Designing a nanobody against the ribonuclease P protein

The target is the ribonuclease P protein component from Corynebacterium: MLPSKHRLRSSAAFGLTVKRGRKKGSKSVVVYVYEPHTPPLITTGGPRVGLVVSKGVGNSVVRHNVARTIRAAMRNVLEDPAGVELKETHNIVIRALPHSAQASTREVEKDVRSCLRRILQR

The starting nanobody, numbered sequentially along its chain, is: EVQLVESGGGLVQTGDSLRLSCAASGSGASLRNAAWFRQAPGKQRELVARVNPYGDTEYADFAKVRFTISRDTAKQTVYLQMSSLRPEDTAVYYCAVRRYFRWYWGQGTQVTVSS

Predicted starting complex, target first:
């Protein structure tokens, strides 16, 4: 779904993003953004994105569908940020909220963009 | 590497119709975010029409009534149907796709509308 260069891979990076990042919530998701001082040693072509879909969202089928939906929404954002000032140095975590189980890709994308705009305050 | 090849341009008369085609090929060729731009001599390149992954379209004011963008993902082709052409539409028309943080451009096709 997301290219490997856009995947947030380590649990340490996840933890740091949630603990130190700026966050904004919406109906379907909470978005965290953190910019590390030192970029990764491996060349990446853009921001790194990780997902958190807890058991509170639903059963394993529901969580899989939610993860797929959030990844599709974030792919659309990465392909066309449309005035959201994403940087290659950003680490992003997207946490699913229970409403995401009922949300379309279009709705999740709108929520993600809204959160990002508010975090990055153009 | 994305490659975009425009075709269908040419010399036409005021009031004529013209259909531009853009064939996409190469690694990562994706028409999920496709657009047509145009550039007249001495002017800045301007959006004509675009289509997003959901199929929503956006048109410049001058194009809203007269031009239609469409996309055929099976043929990896995007089209611009232009009608009621005017001398002001004379420009090089560029196919573009949005991928990652940038636009990828074709070489352009000349459209010339005589009075």
């Amino acid at each position: 779904m997301l290219p490997s260069k856009h995947r947030l891979r380590s649990s340490a990076a996840f933890g740091l993003t949630v603990k130190r990042g700026r966050k904004k919530g919406s109906k379907s998701v909470v978005v965290y953004v953190y910019e590390p001082h030192t970029p990764p040693l491996i060349t990446t072509g853009g921001p790194r994105v990780g997902l958190v879909v807890s058991k509170g969202v639903g059963n394993s089928v529901v969580r899989h569908n939610v993860a797929r939906t959030i990844r599709a929404a974030m792919r659309n954002v990465l392909e066309d940020p449309a005035g959201v000032e994403l940087k290659e140095t950003h680490n992003i975590v997207i946490r699913a909220l229970p409403h995401s189980a009922q949300a379309s890709t279009r709705e999740v994308e709108k929520d993600v963009r809204s959160c990002l705009r508010r975090i990055l305050q153009r | 590497e994305v490659q975009l090849v425009e075709s269908g341009g040419g010399l036409v008369q005021t009031g004529d119709s013209l259909r531009l085609s853009c064939a996409a090929s190469g690694s990562g060729a994706s028409l999920r975010n496709a657009a047509w731009f145009r550039q007249a001599p001495g002017k800045q390149r301007e959006l004509v029409a675009r289509v997003n992954p959901y199929g929503d379209t956006e048109y410049a004011d001058f194009a809203k009534v007269r031009f239609t963008i469409s996309r055929d993902t099976a043929k990896q082709t995007v089209y611009l149907q232009m009608s009621s052409l005017r001398p002001e539409d004379t420009a090089v028309y560029y196919c573009a796709v949005r991928r990652y943080f940038r636009w990828y451009w074709g070489q352009g096709t000349q459209v010339t509308v005589s009075s």

Nothing here is measured in the laboratory: the structures and all effects on binding are computed predictions.

Round 1. We begin with N33M in CDR1 and E58S in CDR2, and the pair comes out ahead in the prediction. N33 only grazes the target's E79 and D80, whereas the longer methionine rests against both. The binder's R98 shifts too, gaining a hydrogen bond to the backbone of target L78. Position 58 makes no lasting contact either way, so methionine is the likelier contributor, though it is not tested alone. Both mutations enter the working design.

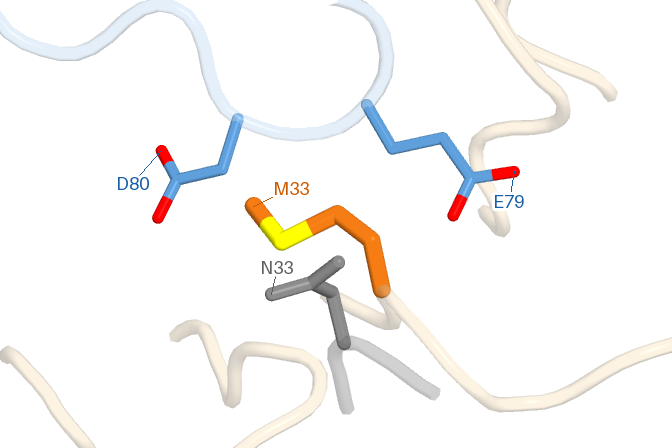
N33M beside target E79 and D80, with the old side chain gray, the new one orange and target residues blue. Throughout, dashed lines are the polar contacts of just the one model drawn; the description keeps to bonds found in a majority of the models.

Round 2. Y54S in CDR2 and F101T in CDR3 put the variant ahead in the prediction. Serine gives up the tyrosine's hydrogen bonds to target N76 and E109. Threonine keeps target L78 and adds H6, but leaves P47 and residues 86 to 88. Meanwhile the binder's N52 gains a hydrogen bond to target D80. Smaller side chains may let the loops settle differently, but the contacts do not fully explain the gain. We carry both forward.

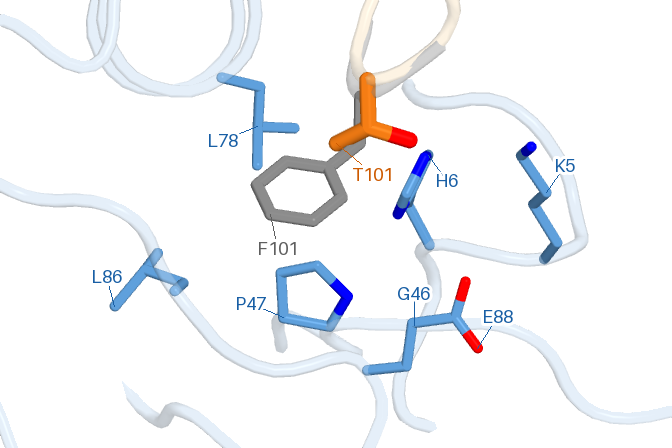
F101T with target residues including H6, P47, L78 and L86.

Round 3. With M33H and T101M, the prediction falls far behind the working design. M33 normally lies against target E79 and D80, and T101 against target H6 and L78. The variant has no reliable placement on the target, so we cannot tell which contact suffers.

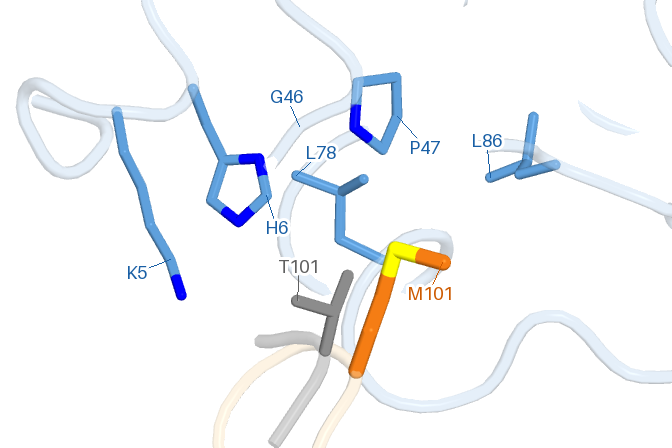
T101M near target H6, P47, L78 and L86.

Round 4. S54L joins three CDR3 mutations, R98Q, Y100W and T101S, and the set comes out far behind. In the working design, R98 hydrogen-bonds to the target backbone at L78 and E79, while Y100 nestles against target P3, H6 and R75. Glutamine may be too short to keep the arginine's bonds, but the new complex is too uncertain to confirm this.

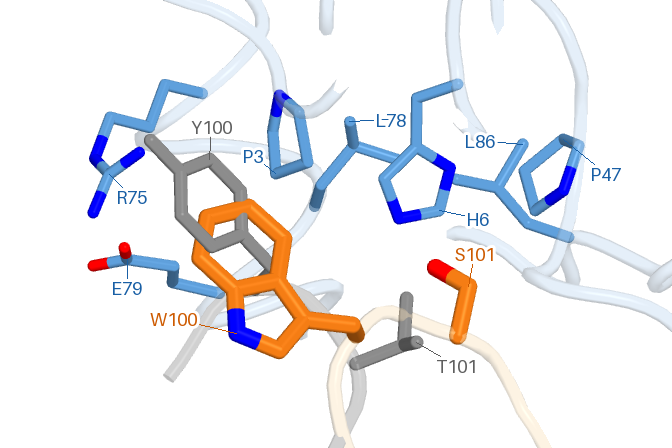
Y100W and T101S among target P3, H6, R75 and L78.

Round 5. M33H, S54Y, Y100F and T101G together land behind in the prediction. The restored Y54 again hydrogen-bonds to target N76 and E109. However, H33 loses its packing against target E79, F100 leaves target R75, and G101 trades packing against target H6 and L78 for a backbone bond to E79. The binder's N52 and R98 also lose their hydrogen bonds to target D80 and L78, respectively. These losses appear to outweigh the gains.

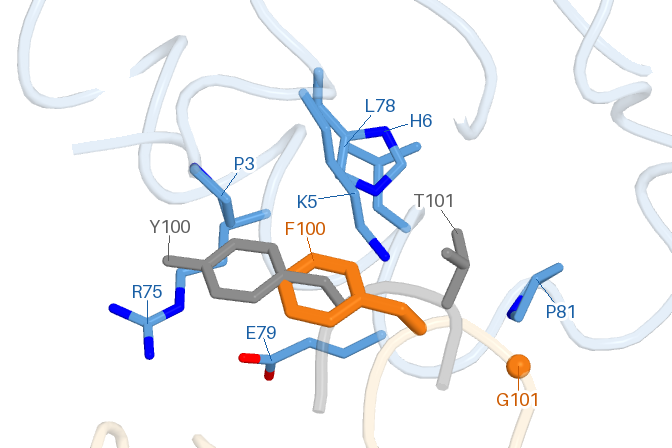
Y100F and T101G with target P3, H6, R75, L78 and E79.

Round 6. Two CDR2 mutations, R50Q and D56S, leave the variant far behind. Each removes a charge used in a salt bridge: R50 pairs with target D80, and D56 with target R106. No dependable binding arrangement emerges with the neutral replacements, suggesting that at least one bridge helps position the nanobody.

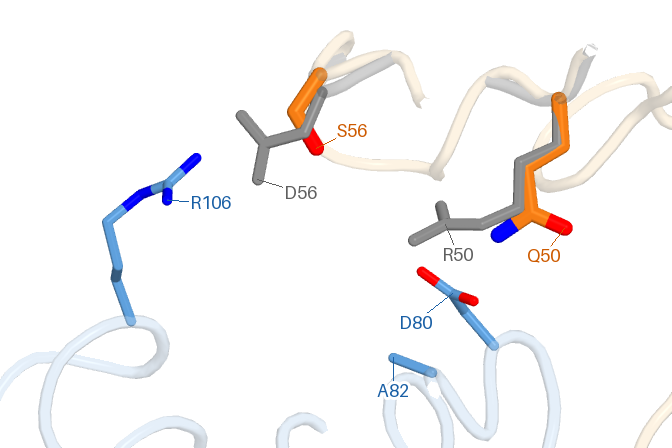
R50Q and D56S laid onto the earlier design's pose, near target D80, A82 and R106.

Round 7. Next come Y100R and T101E, which finish far behind in the prediction. The original residues touch a partly nonpolar target patch that includes P3, H6 and L78. Charged groups may be costly to bury there, and arginine could be repelled by target R75. With the variant's position unresolved, both ideas remain inferences.

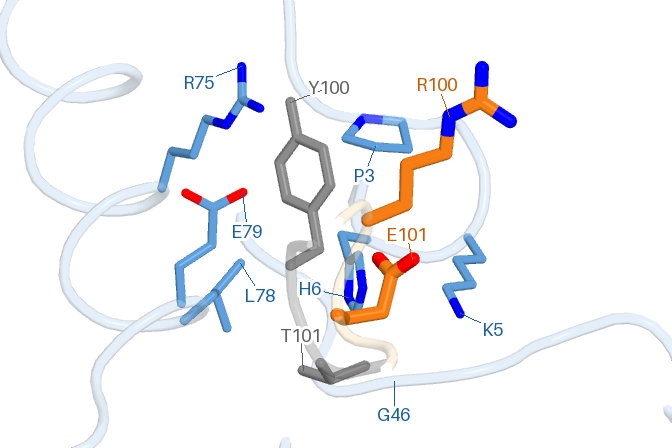
Y100R and T101E overlaid on the earlier pose, with target P3, H6, R75 and L78.

Round 8. The prediction puts R32L in CDR1, paired with R98V, far behind. R32 forms a salt bridge with target E79 and a hydrogen bond to N76, despite lying against the target's like-charged R75. Leucine and valine side chains can supply none of the polar bonds the two arginines make, which may be why no convincing complex appears.

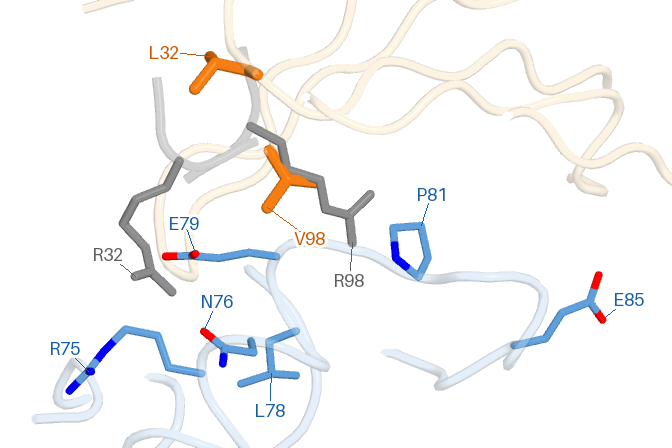
R32L and R98V alongside target R75, N76, L78, E79 and P81.

Round 9. R99K and Y100W, neighbors in CDR3, come out behind. Lysine, like the arginine before it, only brushes the target. Tryptophan keeps the tyrosine's contacts, including the backbone hydrogen bond to target E79, and adds target L2 and L78. The contacts do not explain the setback, but they show that touching more residues need not improve predicted binding.

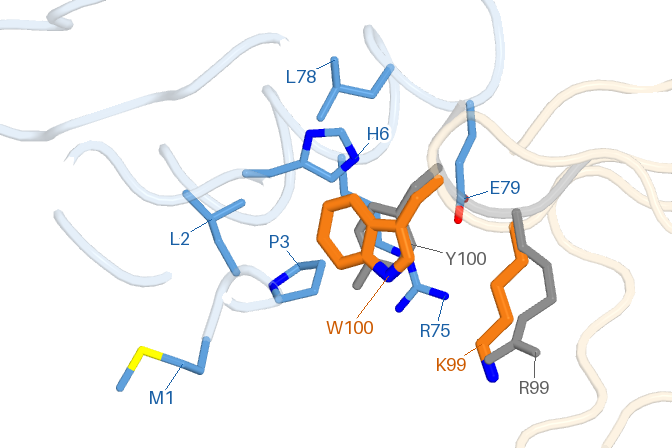
R99K and Y100W with target L2, P3, H6, R75 and L78.

Round 10. Combining M33G, S54Y, R98Y and Y100W sends the design far behind. Y54 regains hydrogen bonds to target N76 and E109, and Y98 spreads over target residues 78 to 81, but without the arginine's bonds to the backbone. Glycine abandons target E79 and D80, W100 moves its backbone bond from target E79 to L78, and the binder's N52 loses its bond to target D80. Aromatic packing seems a poor substitute for this polar network.

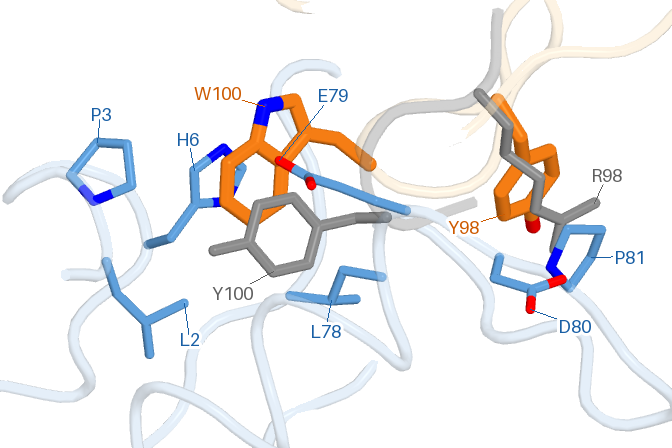
R98Y and Y100W near target H6, L78, E79 and P81, with the old binder laid onto the new pose.

Round 11. R32N, R98S, Y100S and T101W come out far behind in the prediction. Three side chains that engage the target around R75, L78 and E79 become shorter, while a bulky ring replaces the threonine beside target H6. Lost reach and crowding are both plausible, but there is no trustworthy structure to distinguish them.

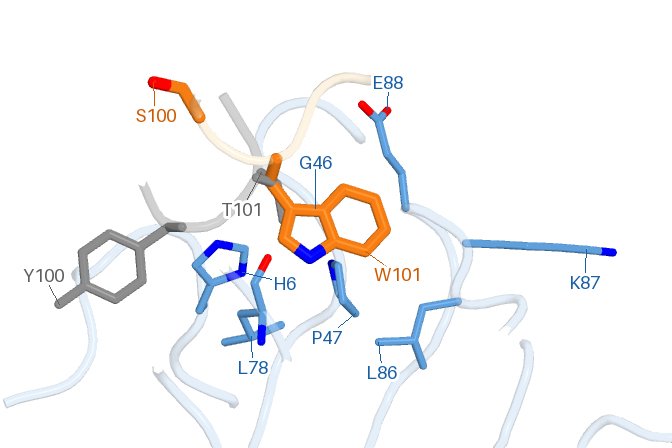
Y100S and T101W among target H6, P47, L78 and L86.

Round 12. S30N and M33N in CDR1, with P53V in CDR2 and T101I, also fall far behind. S30 has no stable contact to lose, but P53 leans on target N76, and position 33 returns to the asparagine that scarcely reached target E79 and D80. The variant cannot be placed with confidence, and no single mutation can take the blame.

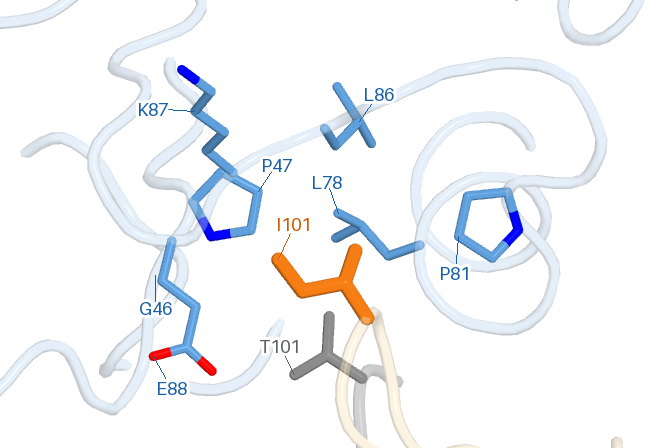
T101I with target P47, L78, P81, L86 and E88.

Round 13. R99K with T101I ends up behind the working design. Position 99 still only skims target E79. The visible difference is at 101, where isoleucine contacts target P47 and E88 instead of H6 and L78. This partly resembles the earlier phenylalanine, and suggests that a larger nonpolar side chain is drawn toward a less useful patch.

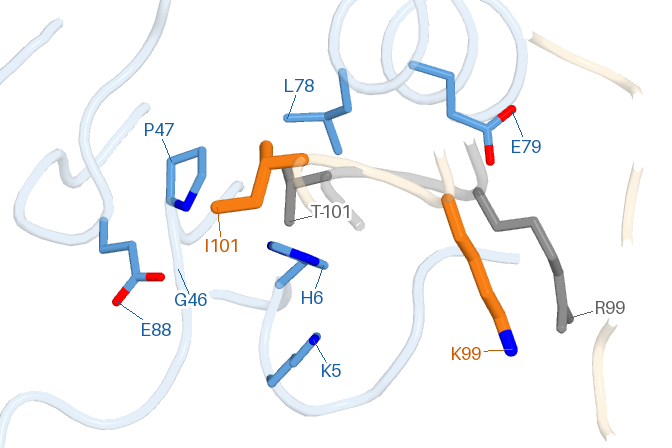
R99K and T101I near target H6, P47, L78, E79 and E88.

Round 14. For R32L, S54A, D56N and Y100F, the predicted result is far behind. S54 contributes little contact, but the mutations at 32 and 56 remove the charges that pair with target E79 and R106. Those losses are a reasonable suspicion, although the modelled complex is too doubtful to show new contacts.

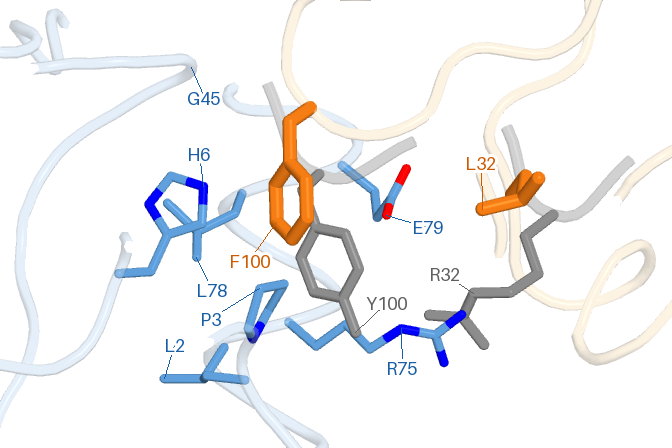
R32L and Y100F beside target P3, H6, R75 and E79.

Round 15. R98P and Y100V drop far behind in the prediction. Proline cannot donate the arginine's hydrogen bonds to the target backbone, and it constrains the loop. Valine has much less surface than tyrosine to lay against target P3, H6 and R75. Either could account for the lack of a well-defined binding mode.

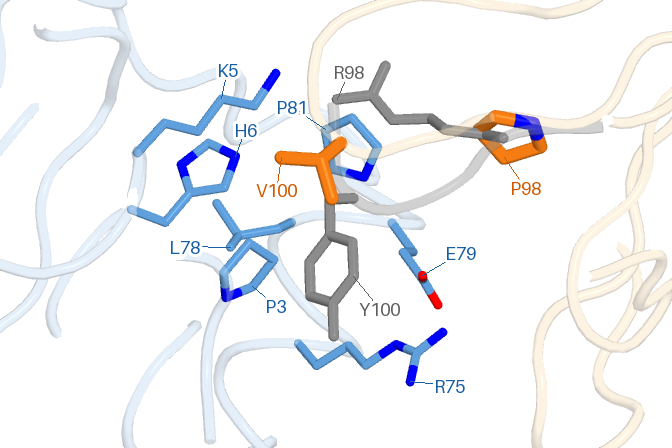
R98P and Y100V placed on the earlier design's pose, with target P3, H6, L78, E79 and P81.

Round 16. D56E and Y100S come out far behind. Glutamate preserves the charge facing target R106, though on a longer arm, while serine removes the ring that meets target P3, H6 and R75. Losing the ring is the larger chemical change, but without a credible complex we cannot clear the glutamate.

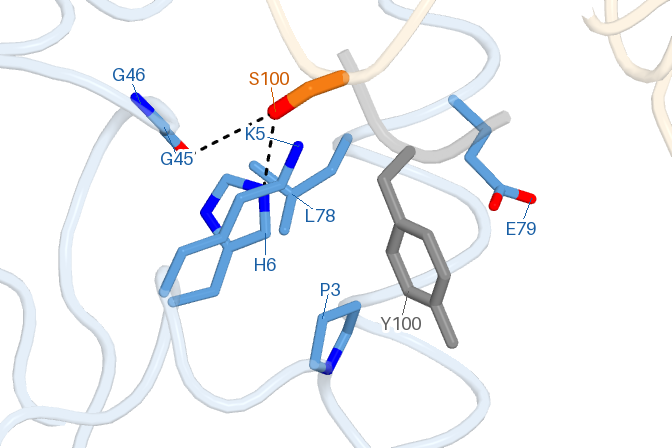
Y100S near target P3, H6, L78 and E79.

Round 17. P53V and S54W in CDR2, with Q replacing R in CDR3 (R99Q) and W103Y in the same loop, move ahead in the prediction. Where serine hardly reached the target, tryptophan lies against its helix at T105 and R106 and hydrogen-bonds to E109. The binder's R50 adds packing against target D80, although V53 eases away from target N76 and R98 loses its bond to the target's E79 backbone. Positions 99 and 103 make little or no contact, so W54 is the most plausible contributor, though not an isolated one. All four join the working design.

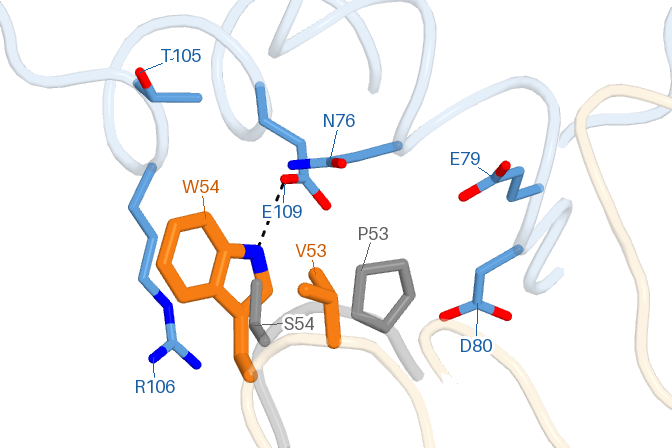
P53V and S54W with target N76, T105, R106 and E109.

Round 18. M33Y and Q99N come out about level in the prediction. Tyrosine covers target E79 and D80 as methionine does, and adds P81, while N99 stays at the fringe. The binder's R98 recovers its bond to the target's E79 backbone, but R50 loses its packing against target D80. The changes may simply cancel, and neither mutation is kept.

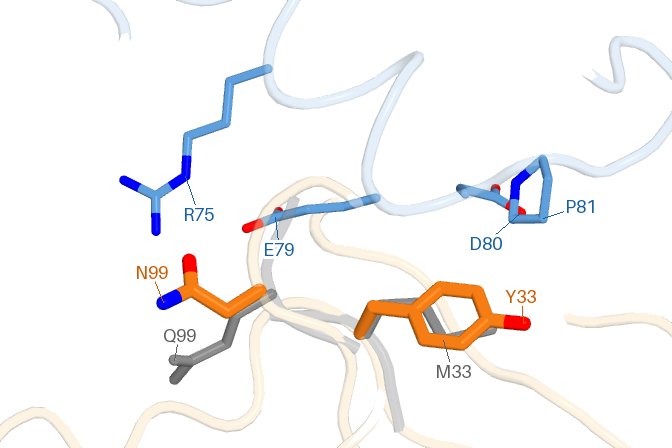
M33Y and Q99N beside target R75, E79, D80 and P81.

The best design overall is the one from round 17, which comes out far ahead of the start in the prediction and has a confidently modelled interface. Relative to the start, it carries N33M, P53V, Y54W, E58S, R99Q, F101T and W103Y.

Its sequence is: EVQLVESGGGLVQTGDSLRLSCAASGSGASLRMAAWFRQAPGKQRELVARVNVWGDTSYADFAKVRFTISRDTAKQTVYLQMSSLRPEDTAVYYCAVRQYTRYYWGQGTQVTVSS

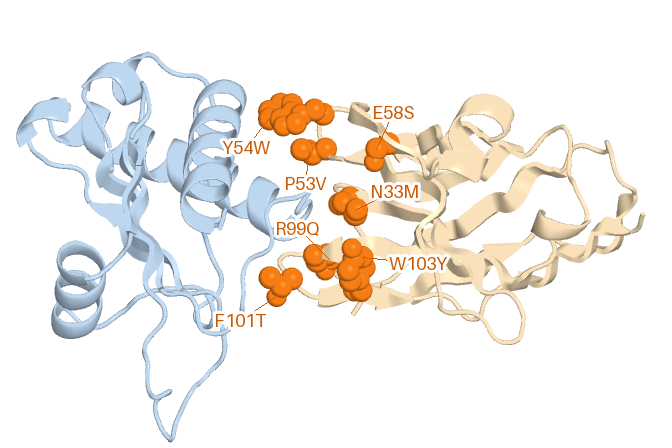
The whole final complex, with the target pale blue, the binder pale orange and side chains that differ from the start as orange spheres.

So what does this target want from a binder? The predictions favor positive charges and hydrogen-bond donors around its acidic pair, E79 and D80. The binder's R32 and R50 supply the salt bridges, N52 bonds to target D80, and R98 reaches the backbone of target L78. Binder position 33 suits a side chain that covers both acidic residues, such as methionine, with tyrosine apparently comparable.

Around that center, the predictions favor aromatic rings in two places. Binder Y100 meets target P3, H6 and R75, with a compact threonine at 101 against target H6 and L78. Binder W54 meets the target helix at T105, R106 and E109, while D56 provides a negative partner for R106. A ring at 54 is no guarantee, however, since variants restoring tyrosine fall behind when other contacts are disturbed.

The predictions disfavor every variant that replaces binder R32, R50, D56, R98 or Y100, and every move away from threonine at 101. Because these mutations always come in groups, they are patterns rather than proofs for single residues. Binder positions 58, 99 and 103 contribute little direct contact and can accept some change. Overall, the predictions favor keeping the charge pairs and the hydrogen-bond network around target residues 78 to 80, and avoiding extra bulk that comes at their expense.